Client: The target is a DUF4469 domain-containing protein from Bacteroides fragilis.

Target sequence: MIKEKVTPHIGLVTDLTTGQIDGKITPGGMVLVTGCNIKIENGNKPVCEAIQLSHQNGEVICIDPPFEMNEPHILKFKIPDSLPTGEYTLTIKTRFAGKDKRLLTQEQTLVYMLKLIREE

Starting minibinder: QKHYEPFIFQDGEIFKVNQDGTIEDVTNDPKMKKIKKKLKKIIKKLGLPDDDFIFFGIDPKGNVIVRTPKDGKTIRFNLNAN

Predicted complex (target, then binder):
């Protein structure tokens, strides 16, 4: 398990529109998430709710599959254009346990704080 | 504009993550020698396993931001500073 010694976690979230890694994200743009064991995998169950953005006002938006990239250390997906600005929690749900490993019996939930802003 | 490029460090190897999601092994890039030294010191100082992942970004001015794997805290340094 040389590559999966660390508990699953999000490392960086890069806004591919601005190149920033400070958690500020552009609606309608692409994000690149790097981390450990972040591949979306849930066996035979659908993954349509595996990536969520939860606005501070309580609204939750799911990122629709297929994702642009879905690898053990990389996720890439688009932020919907129409999302309101503000504070969000990014939630990633996965059972991935590492390459060539059985899936986890319990879904893991990873969280990361984001702020969606529009450039003026 | 300050655009950070994302990188992954593990077990002495450095991988650049391109915007199209492709991964490029840049371990032997001369510019990475100072970064490897700093990252090994961080691992030792924090008591992390030698093969832990370290996620970091580099901007065009040589500013480096490292997110520590356990607590999400940020370490910053510049490649051109002593």
């Amino acid at each position: 398990m040389i590559k999966e010694k660390v508990t699953p976690h999000i490392g960086l979230v890069t806004d591919l529109t601005t190149g920033q890694i400070d958690g500020k994200i552009t609606p309608g743009g692409m994000v690149l998430v790097t981390g450990c064991n972040i591949k979306i995998e849930n066996g035979n169950k659908p993954v349509c709710e595996a990536i969520q953005l939860s606005h501070q006002n309580g609204e939750v938006i799911c990122i629709d599959p297929p994702f642009e990239m879905n690898e053990p250390h990389i996720l890439k997906f688009k932020i919907p254009d129409s999302l309101p600005t503000g504070e969000y929690t990014l939630t990633i749900k996965t059972r991935f346990a590492g390459k060539d490993k059985r899936l986890l019996t319990q879904e893991q939930t990873l969280v990361y704080m984001l702020k969606l802003i529009r450039e003026e | 504009q300050k655009h950070y490029e994302p990188f992954i460090f593990q077990d002495g190897e450095i991988f650049k993550v391109n915007q199209d999601g492709t991964i490029e092994d840049v371990t032997n890039d001369p510019k990475m020698k100072k970064i490897k030294k700093k990252l090994k010191k961080i691992i030792k100082k924090l008591g992390l396993p030698d093969d832990d992942f370290i996620f970091f970004g580099i901007d065009p001015k040589g500013n480096v931001i490292v997110r520590t794997p356990k607590d999400g805290k940020t370490i910053r340094f510049n490649l051109n500073a002593n």

All structures and effects on binding discussed here are computer predictions, not measurements.

What happens with F55M and F56Y in the binder?

Consultant: This mutant is expected to reduce affinity. The binder's Phe55, on strand 4, lies across target Gly11, Leu12, Thr34, Gly35 and Cys36, and methionine no longer reaches Cys36. Glycines leave a flat surface that probably suits a ring. Binder position 56 only grazes target Leu12 either way.

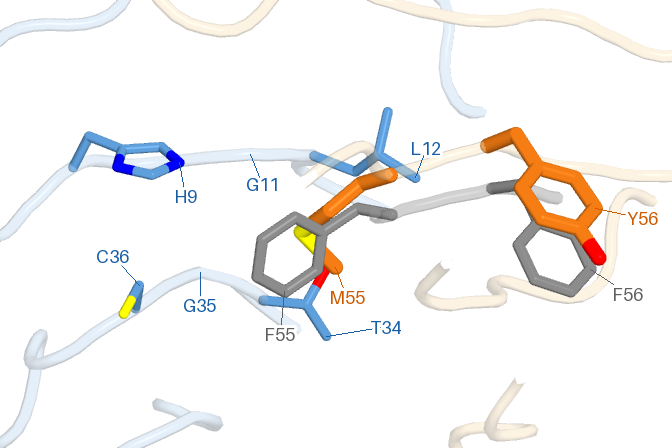
F55M and F56Y, with old side chains in gray, new ones in orange and target residues, including Gly11, Leu12 and Cys36, in blue. Each close-up shows one of several predicted models, with close polar atoms joined by dashes; the discussion ignores those that don't recur across predictions.

Client: How about K2F with F55L?

Consultant: The pair is expected to reduce affinity. Leu55 covers just the target's Gly11 and Gly35, while Phe2 gives up a backbone hydrogen bond to target Gln20. Either loss could matter.

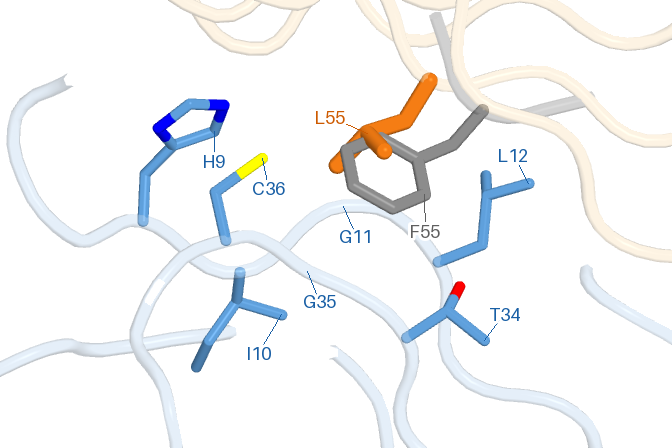
F55L beside target Gly11, Leu12, Thr34, Gly35 and Cys36.

Client: And E13Y, F55L and I65F together?

Consultant: Reduced affinity is expected. Originally, binder Ile65 touches target Ile21, Phe55 covers the glycine patch, and Glu13 has no lasting partner. The mutant cannot be placed reliably on the target, so its contacts are unknown.

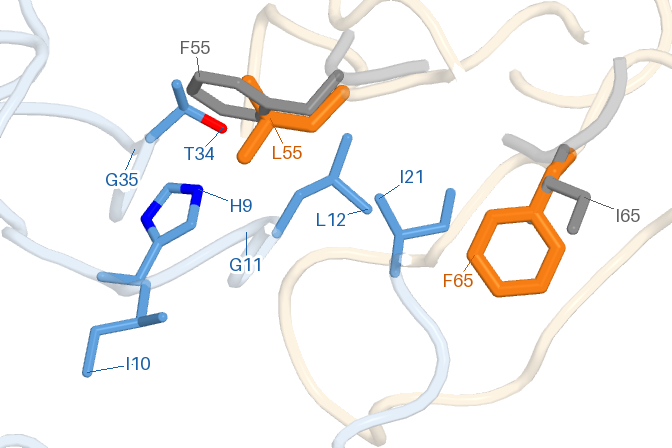
F55L and I65F with target Gly11, Leu12, Ile21 and Gly35.

Client: What about H3G, D51F and F55L?

Consultant: These too are expected to reduce affinity. Besides the Phe55 ring, they remove His3, which hydrogen-bonds to the backbone of target Thr18, and Asp51, which forms a salt bridge with target Lys5. The new binding arrangement is too uncertain to interpret.

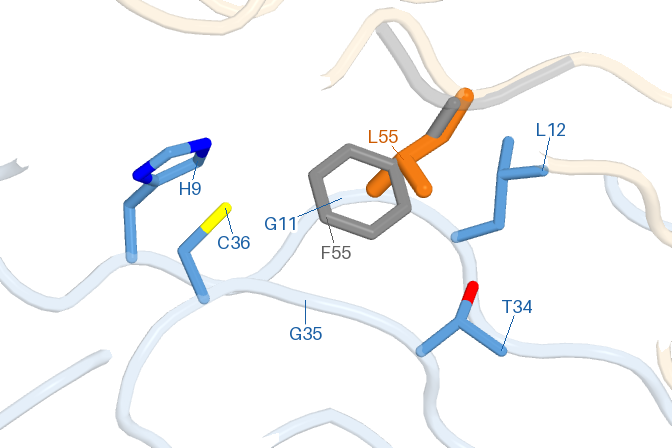
F55L near target His9, Gly11, Gly35 and Cys36.

Client: What does G21M do alone?

Consultant: It is expected to reduce affinity. Gly21, on binder strand 3, skims target Met69 and Ile74, and methionine engages both, plus Leu32. However, binder Gln19 loses its backbone hydrogen bond to target Lys76, and binder Phe53 leaves target His73. The extra bulk may shift the binder.

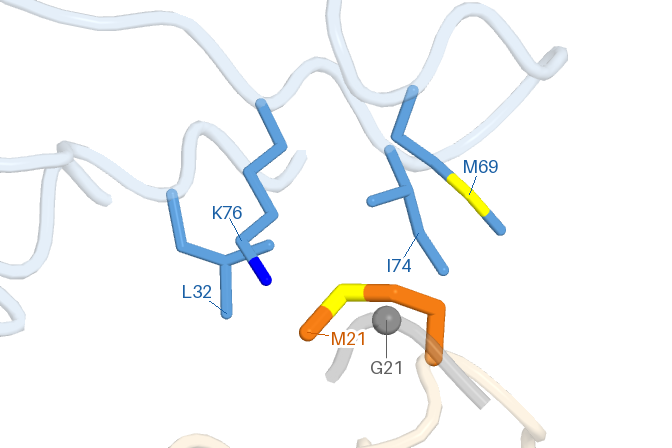
G21M among target Leu32, Met69, Ile74 and Lys76.

Client: And I65L?

Consultant: This substitution is expected to enhance affinity, so the mutant replaces the starting design as the template, the best design so far. Both side chains reach from strand 5 to target Ile21, and binder Phe55 now also meets target His9. Leucine's different branching may fit this hydrophobic contact better.

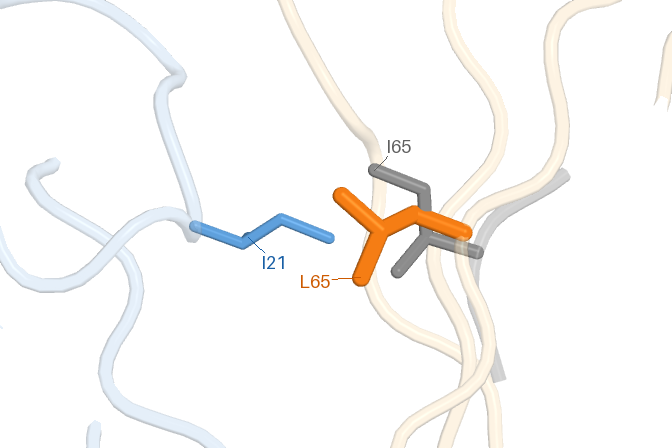
I65L next to target Ile21.

Client: On that template, what does Y4H do?

Consultant: A reduction in affinity is expected. His4 retains the backbone pairing with target Gly19 and the contact with Ile21, and even adds a hydrogen bond to Gly19. The contacts don't explain the result, though a smaller, more polar ring may suit Ile21 less.

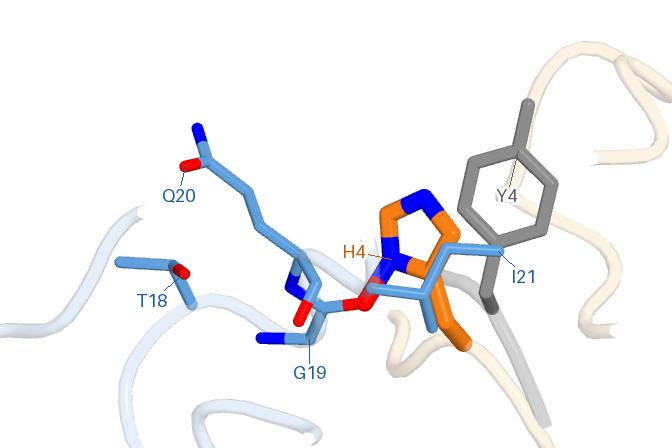
Y4H alongside target Thr18, Gly19, Gln20 and Ile21.

Client: What about F55I?

Consultant: It is expected to reduce affinity sharply. Ile55 still meets target Gly11, Leu12, Thr34 and Gly35, but loses His9 and Cys36. This lone substitution isolates position 55, and suggests that hydrophobicity is insufficient without the ring's flat shape and reach.

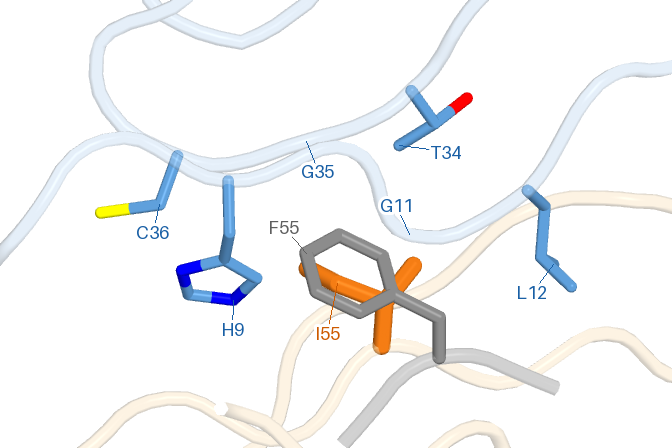
F55I facing target His9, Gly11, Leu12, Gly35 and Cys36.

Client: How do H3R and P69Y fare?

Consultant: Together they are expected to enhance affinity, and both join the template. His3 hydrogen-bonds to the target backbone at Thr18, whereas the longer Arg3 bonds at Thr17 too. Tyr69 rests against target Thr7 and His9, where proline has no stable contact. Either loop substitution could be responsible.

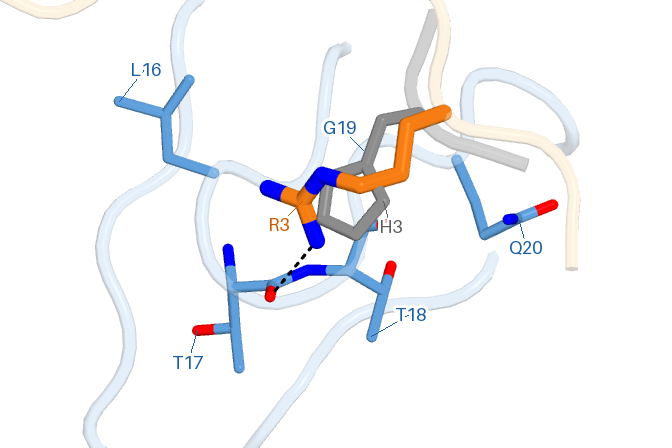
H3R by the target loop from Leu16 to Gln20.

Client: What of P6V, P49E, R67K and G72D?

Consultant: Enhanced affinity is expected, making this the template. Val6 settles against target Thr14, which proline only brushes, and Glu49 joins binder Asp51 in pairing with the positive charge of target Lys5. Lys67 keeps target Leu12 and adds Tyr112, while position 72 stays out of contact. The new salt bridge plausibly helps, but no substitution is isolated.

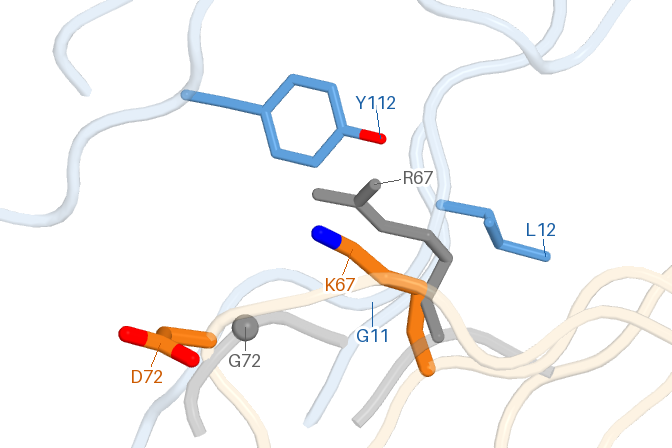
R67K and G72D, shown with target Gly11, Leu12 and Tyr112.

Client: And R3S, V6Q, D51W and F55S?

Consultant: This mutant is expected to reduce affinity greatly. Ser3 lets go of the target loop, Trp51 cannot form the salt bridge to target Lys5, and little Ser55 touches only target Gly11. Binder Tyr4 also loses its backbone pairing with target Gly19. Gln6 gains hydrogen bonds to target Thr14 and Thr34, apparently too little compensation.

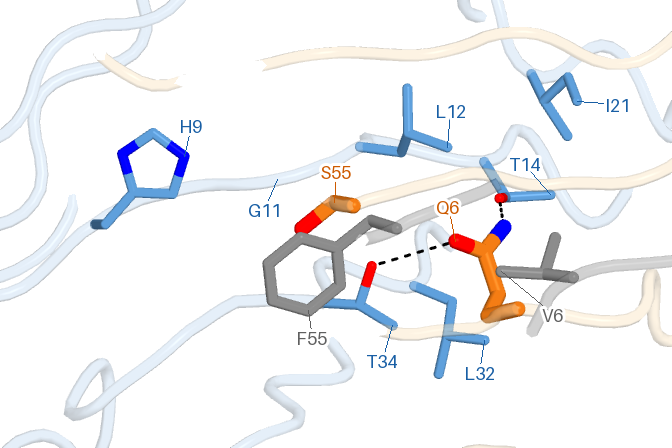
F55S and V6Q with target Gly11, Leu12, Thr14 and Thr34.

Client: What follows from K2D, Q19S, E49R and F56I?

Consultant: They are expected to reduce affinity. Asp2 loses the backbone hydrogen bond to target Gln20, and the salt bridges to target Lys5 disappear, perhaps because Arg49 repels it. Ser19 preserves the backbone bond to target Lys76 but leaves Leu16. Binder position 56 remains peripheral.

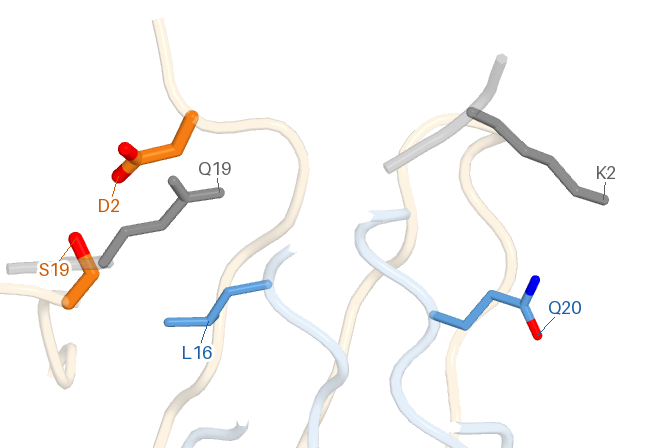
Q19S and K2D with target Leu16 and Gln20.

Client: How about Y4F and I8F?

Consultant: Affinity is expected to stay about the same, and the template is unchanged. Phe4 maintains the backbone pairing with target Gly19 and the contact with Ile21, so tyrosine's hydroxyl seems dispensable. Binder position 8 hardly reaches target His73 with either residue.

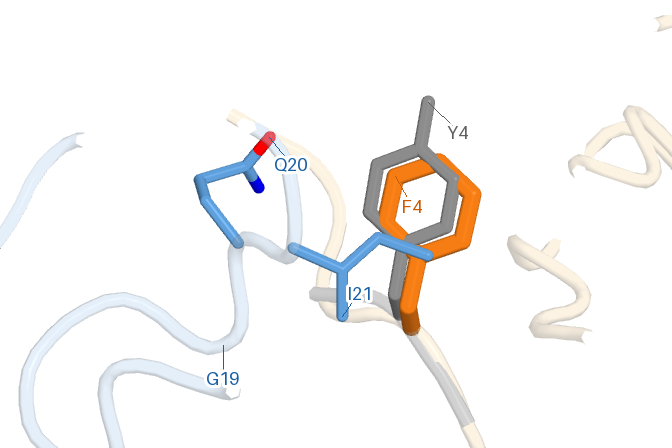
Y4F beside target Gly19, Gln20 and Ile21.

Client: And K2S, Q10Y and D59N?

Consultant: This set is expected to enhance affinity and is carried into the template. Ser2 keeps the backbone hydrogen bond to target Gln20, Tyr10 loses glutamine's hold on target Lys3, and position 59 has no steady partner either way. Binder Phe55 regains target Cys36, but other contacts with the target's N-terminus vanish, leaving no clear explanation.

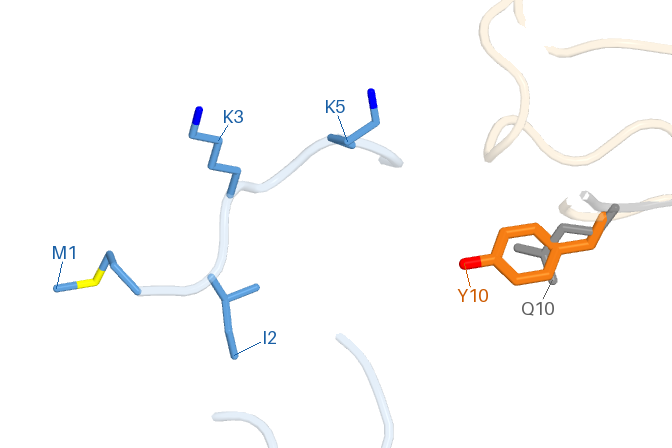
Q10Y with target Met1, Ile2, Lys3 and Lys5.

Client: What do V17L and F53V do?

Consultant: Expect reduced affinity. Leu17, on binder strand 2, trades target Ile74 for His73, while Val53 keeps target Cys36 but trades His73 for Val6. The binder's Ile23 and Gln19 also part from target Ile74 and Lys76, respectively, suggesting that the resized side chains unsettle this edge.

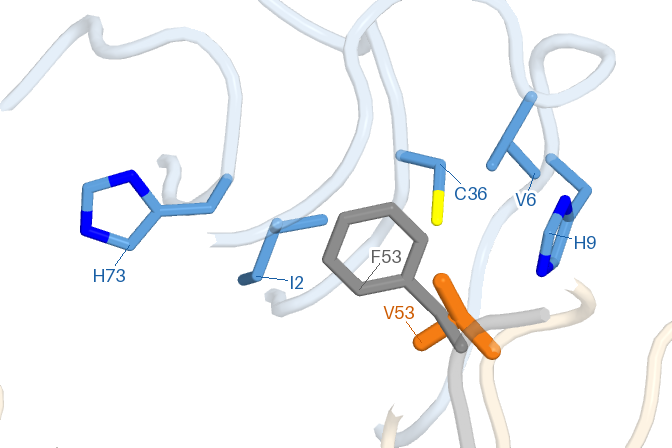
F53V near target Val6, Cys36 and His73.

Client: What about G21L with F53R?

Consultant: A large reduction in affinity is expected. Leu21 presses against target Leu32 and Met69, but binder Val17 loses target Thr34 and binder Ile23 loses target Ile74. Arg53 holds target Cys36 without His73. Crowding at 21 and exchanging a ring for a charge at 53 may both contribute.

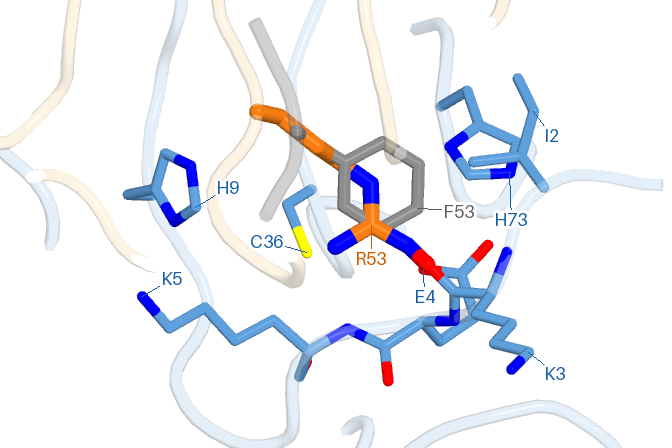
F53R with target Lys5, His9, Cys36 and His73.

Client: And Q19D with F55L?

Consultant: This mutant is expected to reduce affinity substantially. Asp19 keeps glutamine's contacts with target Leu16 and Lys76, but Leu55 falls short of target Cys36, and binder Val6 leaves target Thr14. Losing the ring fits the earlier pattern, although the new charge may also cost something.

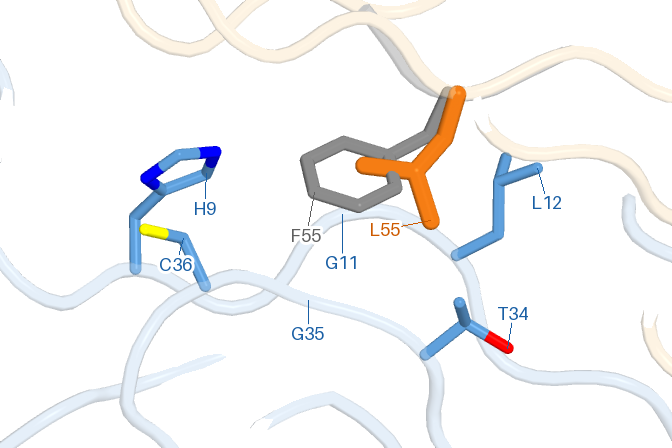
F55L opposite target Gly11, Leu12, Thr34, Gly35 and Cys36.

Client: Which design is best overall?

Consultant: The template carrying K2S, H3R, P6V, Q10Y, P49E, D59N, I65L, R67K, P69Y and G72D. Its modelled interface is confident, and its predicted affinity is far above the starting design's.

Final sequence: QSRYEVFIFYDGEIFKVNQDGTIEDVTNDPKMKKIKKKLKKIIKKLGLEDDDFIFFGINPKGNVLVKTYKDDKTIRFNLNAN

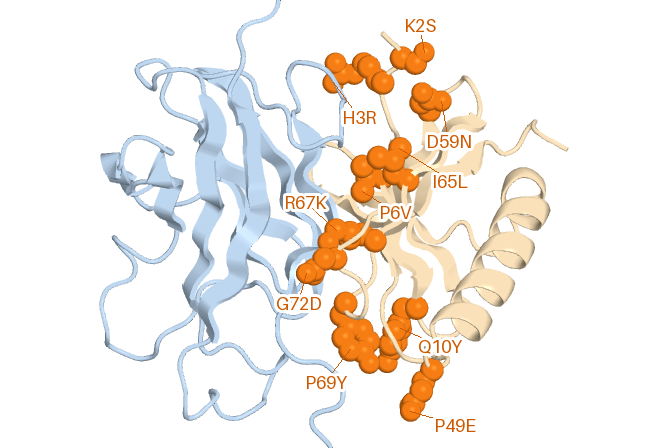
The final complex, with the target in pale blue, the binder in pale orange and side chains that differ from the start as orange spheres.

Client: So what does this target want from a binder?

Consultant: The predictions most clearly favor phenylalanine at binder position 55, spread over the target strands around Gly11 and Gly35. They also favor Leu65 against target Ile21. The best design keeps further hydrophobic support from Val17 and Ile23 at target Ile74, and from Phe53 at target Cys36 and His73.

The binder's N-terminus holds the target loop from Leu16 to Gln20 through hydrogen bonds involving the backbone, with tyrosine or phenylalanine suitable at position 4. Arg3 at that loop, Val6 at target Thr14, Tyr69 at target His9 and acidic residues at 49 and 51 near target Lys5 also appear favored, though only on evidence from combined substitutions.

The predictions argue against nonaromatic residues at binder position 55, bulk at 21 and histidine at 4, and less certainly against replacing Phe53 or putting a positive charge at 49. Added contacts alone do not guarantee better predicted affinity, especially when existing ones are displaced.